# Binder design against a DUF4304 domain-containing protein

The target is a DUF4304 domain-containing protein from Eubacteriales.

Target sequence: MTKQEFKEFCHEEFTKRGFKKRRNMWYLQGKGLLCGMYLQKSMSEAFYVEYDFFFGDFSNVKKYPTTYDSDVYRRIGVLTKEDKTLTGLIDYELYTPDELRPYFDKAFEEHIMPAIHYGKSCILKEADYYYHLFADDEWEEFLEKLKED

Starting minibinder: HREDRPAYQMDAILAEHDESRRGLTPLESFVGQARILLEYGAAALLPNLIDRHSDFVSEAELRAAAAEVVGQ

A model of the two together, with the target as the first chain:
Amino acid sequence: MTKQEFKEFCHEEFTKRGFKKRRNMWYLQGKGLLCGMYLQKSMSEAFYVEYDFFFGDFSNVKKYPTTYDSDVYRRIGVLTKEDKTLTGLIDYELYTPDELRPYFDKAFEEHIMPAIHYGKSCILKEADYYYHLFADDEWEEFLEKLKED
Amino acid sequence: HREDRPAYQMDAILAEHDESRRGLTPLESFVGQARILLEYGAAALLPNLIDRHSDFVSEAELRAAAAEVVGQ
Repeated sequence: MTKQEFKEFCHEEFTKRGFKKRRNMWYLQGKGLLCGMYLQKSMSEAFYVEYDFFFGDFSNVKKYPTTYDSDVYRRIGVLTKEDKTLTGLIDYELYTPDELRPYFDKAFEEHIMPAIHYGKSCILKEADYYYHLFADDEWEEFLEKLKED
Repeated sequence: HREDRPAYQMDAILAEHDESRRGLTPLESFVGQARILLEYGAAALLPNLIDRHSDFVSEAELRAAAAEVVGQ
């Protein structure tokens, strides 16, 4: 795909699942958490497709959080064509929409949509799957507070 | 191999440091990554780093910050 075709593919994949674009991200409010999708540009001719979770209810906010405010996040993973290595770096020139769609389907069906529908319990069940921006001791404290709710 | 190019190698390095952005402004995050580029001799990639951050900070501010980092 071209860069523009890839951006259009992502927009269709996000919006068909109920996400709404607001400035530079696509958002969907779930049960006690907001999900934000972001296309992070790489240093190369590629993107990371990031999904960020923000604990809370953002239905009535004037300013939505950005990827810099996420509590936890992950990237959609794809297998490289050369050696079948799992990577978050999507070299869009090497893929068609039909080749990428199964990876997007997997991420949305197994992780993103369950987290949106079931909330923090889904995140806690697979906490080791997600990246976070806490120091290690702050992360443990955060997880303990999340469990107490 | 695409992964042997300097830009792909810098992607891996920056991804390792991406984890430290919590509590930082977008501009502070940019400055930190710009210093990493200089440390690895990758100053030629500063335009790519500016483009990467331009969703959250104006290009004028990013260029000014890049110039300060280079001058240090």

All structures and outcomes here were computed rather than measured, with each effect judged by how a modelled interface was rated.

## The Met43 loop and the Tyr68 patch

The first design made the swap Asn48Leu in binder helix 3, where the asparagine lay against target Met43 and hydrogen-bonded to its backbone. It was predicted to bind worse than the starting design. Leucine still touched Met43, but its side chain cannot form a hydrogen bond, which probably explains the loss.

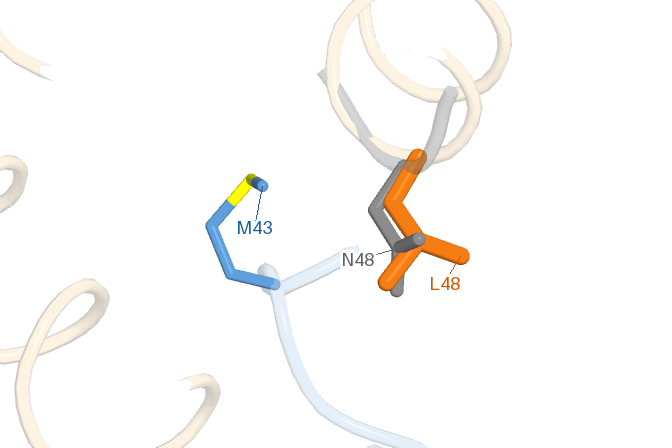
Asn48Leu beside target Met43, with the old side chain in gray, the new one in orange and target residues in blue. Here and below, any dashes link polar atoms that lie close in one sampled model; a bond that most other predictions lack is treated as absent in the text.

Asp11Ile replaced a helix 1 aspartate that hydrogen-bonded to target Ser42 and Ser44 and to the backbone of Met43 and Ser44. The calculation disfavored it. Isoleucine found no stable partner, and binder Ala7 lost contact with the same loop. The loop's hydroxyl and backbone groups seem to need a polar counterpart.

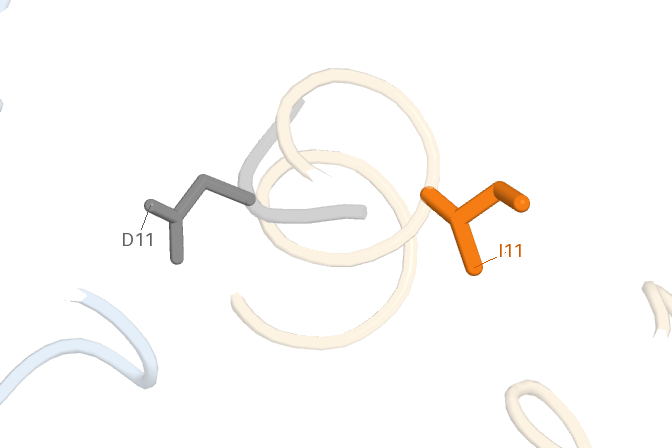
Asp11Ile, with the old binder laid onto the new pose and no target residue near enough to draw.

Leu24Phe + Phe56Leu changed two binder loop residues. Leu24 only grazed target Tyr68, while Phe56 nestled among target Tyr38, Thr66, Thr67 and Tyr68. The pair was predicted to be harmful. Phe24 remained peripheral, and Leu56 reached only Tyr68. Losing the broad aromatic contact is a plausible cause, though neither swap was tested alone.

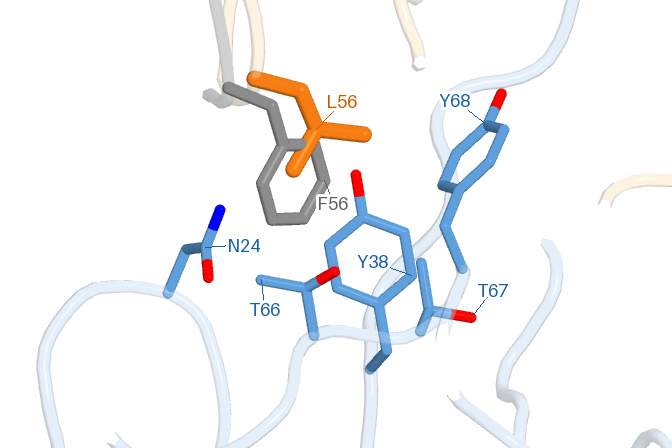
Phe56Leu with target Asn24, Tyr38, Thr66, Thr67 and Tyr68.

Asp11Ala + Leu24Phe combined the same swap at the edge of target Tyr68 with removal of the carboxylate that bound the Ser42–Ser44 loop. This design was predicted to bind far worse. Alanine touched only Met43, Phe24 again gained nothing, and binder Asp18 lost its salt bridge to target Arg75. The missing loop hydrogen bonds likely mattered, although Phe24 may have contributed.

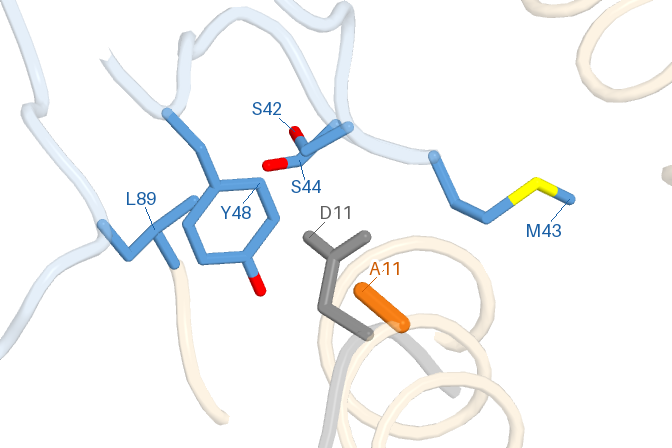
Asp11Ala with target Ser42, Met43, Ser44, Tyr48 and Leu89.

Leu45Phe + Leu49Glu altered two helix 3 leucines, the first just brushing target Met43 and the second resting on it. The calculation strongly disfavored the combination. Both new residues touched Met43, so contact alone was not enough. A charge beside the nonpolar methionine may have been costly, or the larger ring may have shifted the helix.

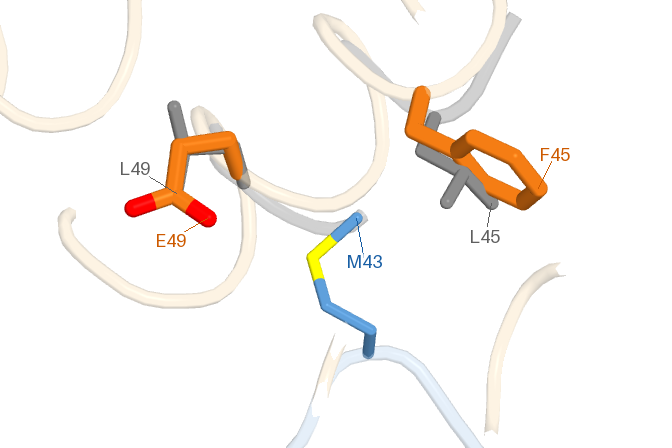
Leu45Phe + Leu49Glu around target Met43.

## The Leu133 edge and the Lys41 strand

Arg22Trp replaced a helix 1 arginine that formed a salt bridge with target Asp71, hydrogen-bonded to the Ser70 backbone and touched Leu133 and Phe134. The swap was predicted to be harmless but no improvement, so the starting design remained the current lead. Tryptophan kept only the Leu133 contact, suggesting that the arginine's polar links were dispensable.

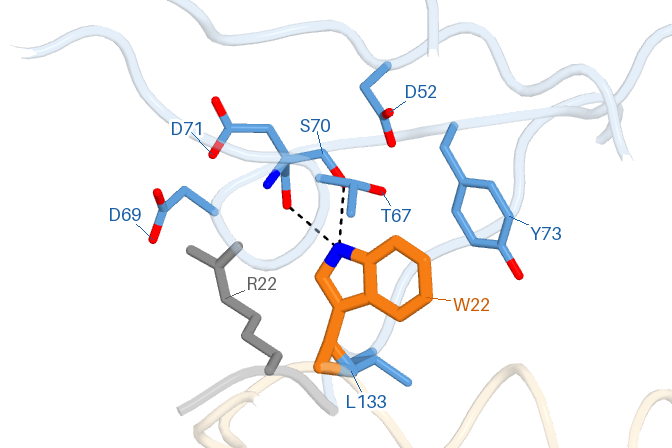
Arg22Trp with target residues including Ser70, Asp71, Tyr73 and Leu133.

Asn48Val + Arg52Trp removed the asparagine's hydrogen bond to the target Met43 backbone and replaced a helix 3 arginine lying along target Gln40, Lys41 and Met43, close to the like-charged Arg75. Predicted binding was far worse. The binder could not be placed reliably, so no new contacts could be read. The lost hydrogen bond and the bulky indole are both possible causes.

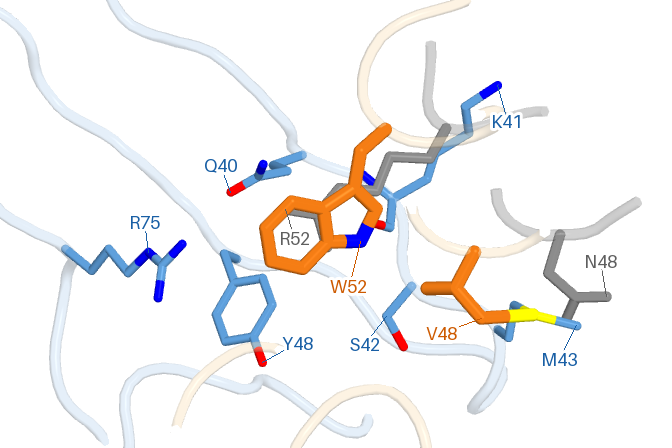
Asn48Val + Arg52Trp near target Gln40, Lys41, Ser42, Met43 and Arg75.

## Helix 1 and the N-terminal loop

Ile13Val + Glu19Gln changed two helix 1 residues. Ile13 had no consistent target contact, and Glu19 skimmed target Tyr73, His132 and Leu133. The calculation favored this design, and it became the current lead. Val13 stayed clear of the target, while Gln19 settled against target Tyr131. Elsewhere, binder Ser29 met target Tyr68 and binder Arg52 hydrogen-bonded to target Gln40. A neutral amide may suit this partly aromatic edge, but the two swaps were not separated.

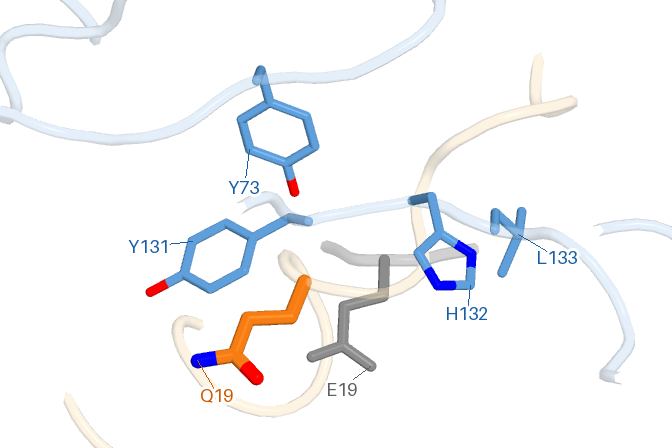
Glu19Gln with target Tyr73, Tyr131, His132 and Leu133.

Glu3Met + Leu49Pro replaced a binder loop glutamate near the like-charged target Glu82, along with the helix 3 leucine on target Met43. The pair was predicted to be very harmful relative to the current lead. No trustworthy pose emerged. Proline lacks the backbone NH that a helix relies on, so distortion of helix 3 may have outweighed any relief of charge repulsion.

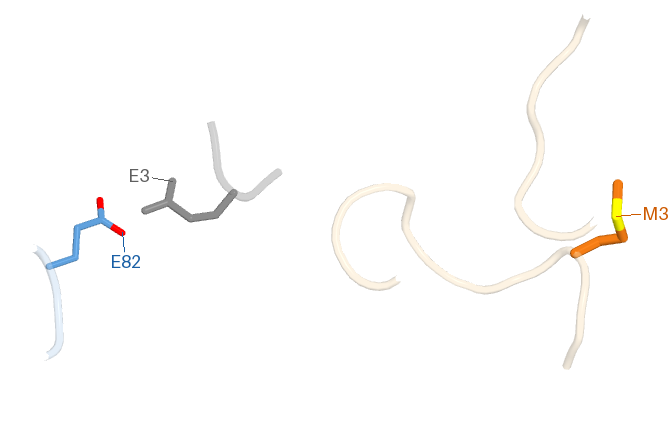
Glu3Met near target Glu82, with the variant laid onto the earlier design's pose.

Arg5Asp reversed the charge of a residue in the binder's N-terminal loop that had no lasting contact with the target. It was predicted to bind better and was carried forward. Asp5 came only marginally within reach of target Ser44, while binder Met10 and Leu37 gained contact with target Met43. Its own contacts do not explain the gain, though a negative charge near the start of a helix can stabilize it.

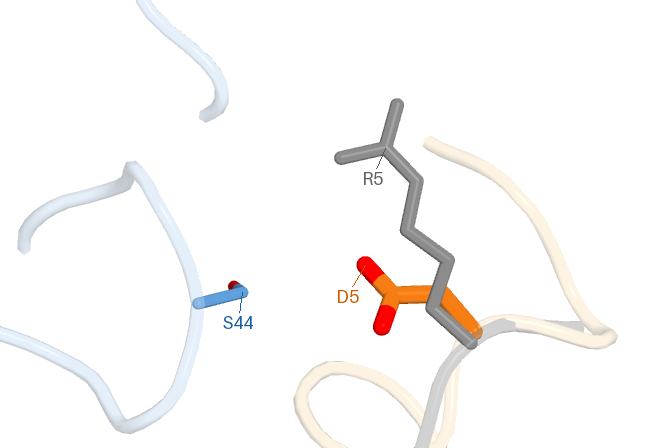
Arg5Asp near target Ser44.

Tyr8Arg + Ala15Asp introduced two charges into helix 1. In the current lead, Tyr8 leaned on target Leu89 and Ala15 had no regular partner. These swaps were predicted to be helpful, and both joined the current lead. Arg8 kept the Leu89 contact, hydrogen-bonded to target Ser44 and formed a salt bridge with target Asp91. Asp15 paired with target Arg75. Matching the target's charges probably helped, although the share of each swap is unknown.

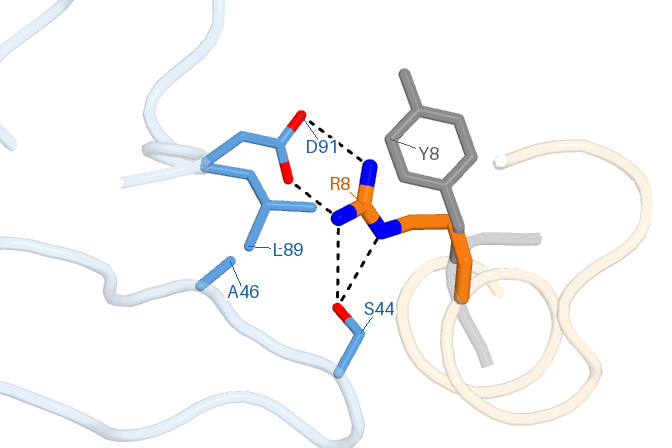
Tyr8Arg with target Ser44, Ala46, Leu89 and Asp91.

## From Gln40 to Ser44 and across to Arg75

Arg52Gln shortened and neutralized a binder side chain that lay over target Lys41 and Met43 and hydrogen-bonded to the Lys41 backbone. The design was predicted to bind worse than the current lead. Glutamine kept the Lys41 interactions but lost Met43, along with a hydrogen bond from its own backbone to target Gln40. Arginine's reach probably lets it span this stretch.

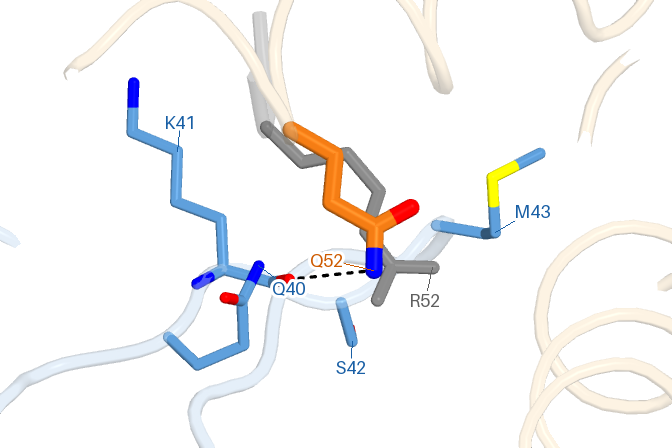
Arg52Gln with target Gln40, Lys41, Ser42 and Met43.

Asp15Glu lengthened the binder's salt-bridge partner for target Arg75. Predicted binding was about the same, and Asp15 stayed. Glutamate preserved the bridge and added a contact with target Tyr48, suggesting that either acid can reach the arginine and that the extra contact adds little.

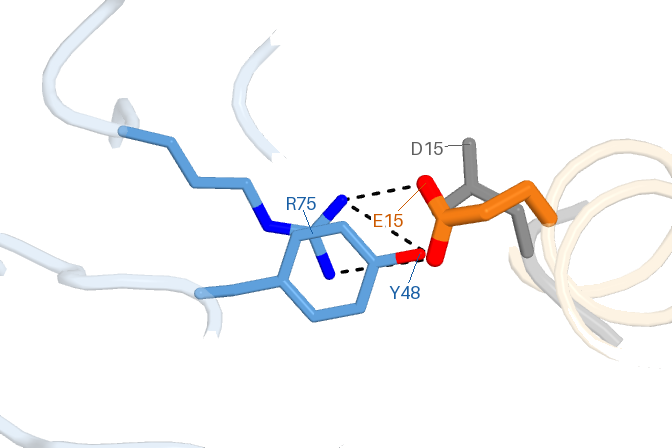
Asp15Glu with target Tyr48 and Arg75.

Asp11Phe put an aromatic ring in place of the binder carboxylate that hydrogen-bonded to the target's Ser42–Ser44 loop. It was heavily disfavored by the calculation. Phenylalanine touched only Met43, binder Ala7 came away from the loop, and binder Arg8 lost its hydrogen bond to Ser44. Small, branched and aromatic replacements had now all appeared in disfavored designs, pointing to the lost hydrogen bonds more than to size.

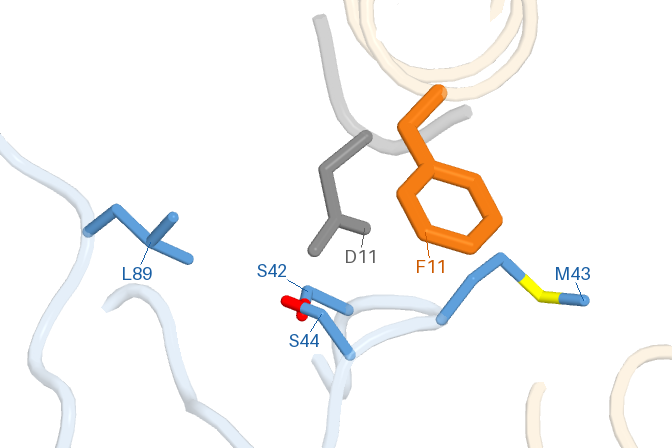
Asp11Phe with target Ser42, Met43, Ser44 and Leu89.

## The surface around Tyr38 and Tyr68

Phe56Tyr added a hydroxyl to the binder ring seated among target Tyr38, Thr66, Thr67 and Tyr68. The swap was predicted to be neutral and was not kept. Tyrosine traded Thr67 for target Asn24, held the other contacts and made no new hydrogen bond. The shared ring seems to be what this patch uses.

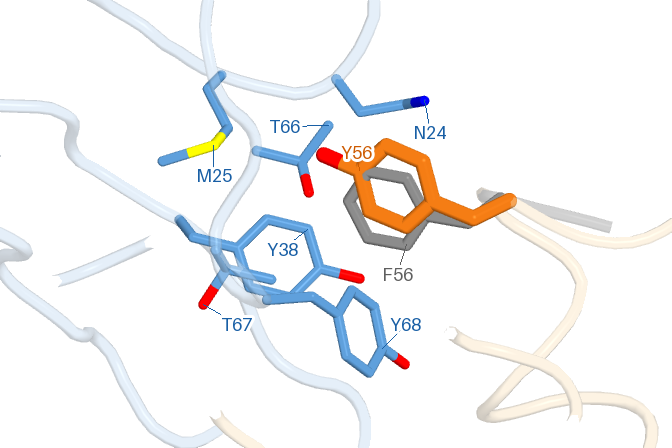
Phe56Tyr with target Asn24, Met25, Tyr38, Thr66, Thr67 and Tyr68.

Pro26Ile replaced the proline at the start of binder helix 2, which rested against target Tyr68. This was predicted to be harmful. Isoleucine touched the same tyrosine, so the contacts offer no clear explanation. Proline's rigidity may help set up the start of the helix.

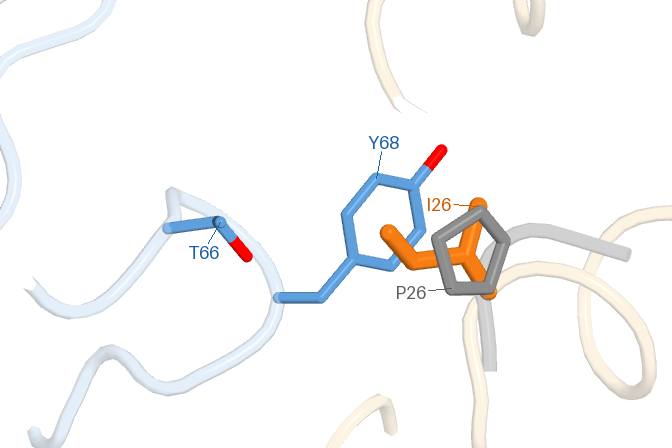
Pro26Ile with target Thr66 and Tyr68.

## What the predictions favor for this target

The best design overall carried Arg5Asp + Tyr8Arg + Ile13Val + Ala15Asp + Glu19Gln. It was predicted to bind far better than the starting design, and its interface was modelled with confidence.

Final minibinder: HREDDPARQMDAVLDEHDQSRRGLTPLESFVGQARILLEYGAAALLPNLIDRHSDFVSEAELRAAAAEVVGQ

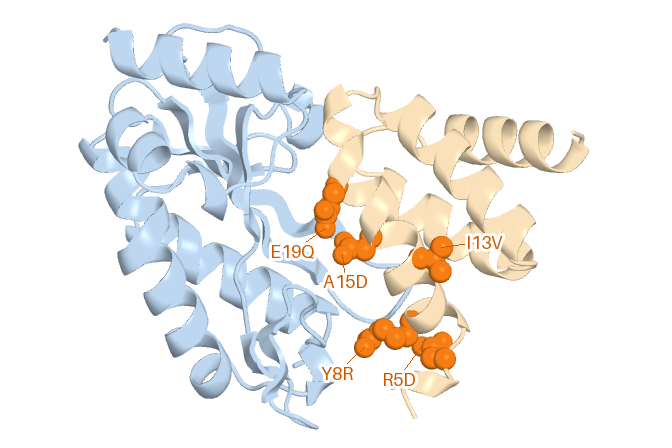
The whole final complex, with the target in pale blue, the binder in pale orange and side chains that differ from the start as orange spheres.

The predictions favored a binder that met the target's Ser42–Ser44 loop with both hydrogen bonds and nonpolar contact. Binder Asp11 and Asn48 supplied the hydrogen bonds, while Ala7, Leu14, Leu37 and Leu49 surrounded target Met43. The long side chain of binder Arg52 extended this contact to target Lys41.

Around that core, the calculation favored complementary charges introduced together: arginine at binder position 8 facing target Asp91, and an acid of either length at position 15 facing target Arg75. At the target's Tyr38 and Tyr68 patch, it preferred proline at binder position 26 and accepted either phenylalanine or tyrosine at 56. Binder position 22 tolerated tryptophan. Asp5 and the Val13 and Gln19 pair were favored despite little direct contact in the final model.

The predictions argued against nonpolar replacements for binder Asp11 or Asn48, and against shortening Arg52 to glutamine. Glutamate or proline at binder position 49, tryptophan at 52 and leucine at 56 also warrant caution, although each was disfavored only alongside another swap.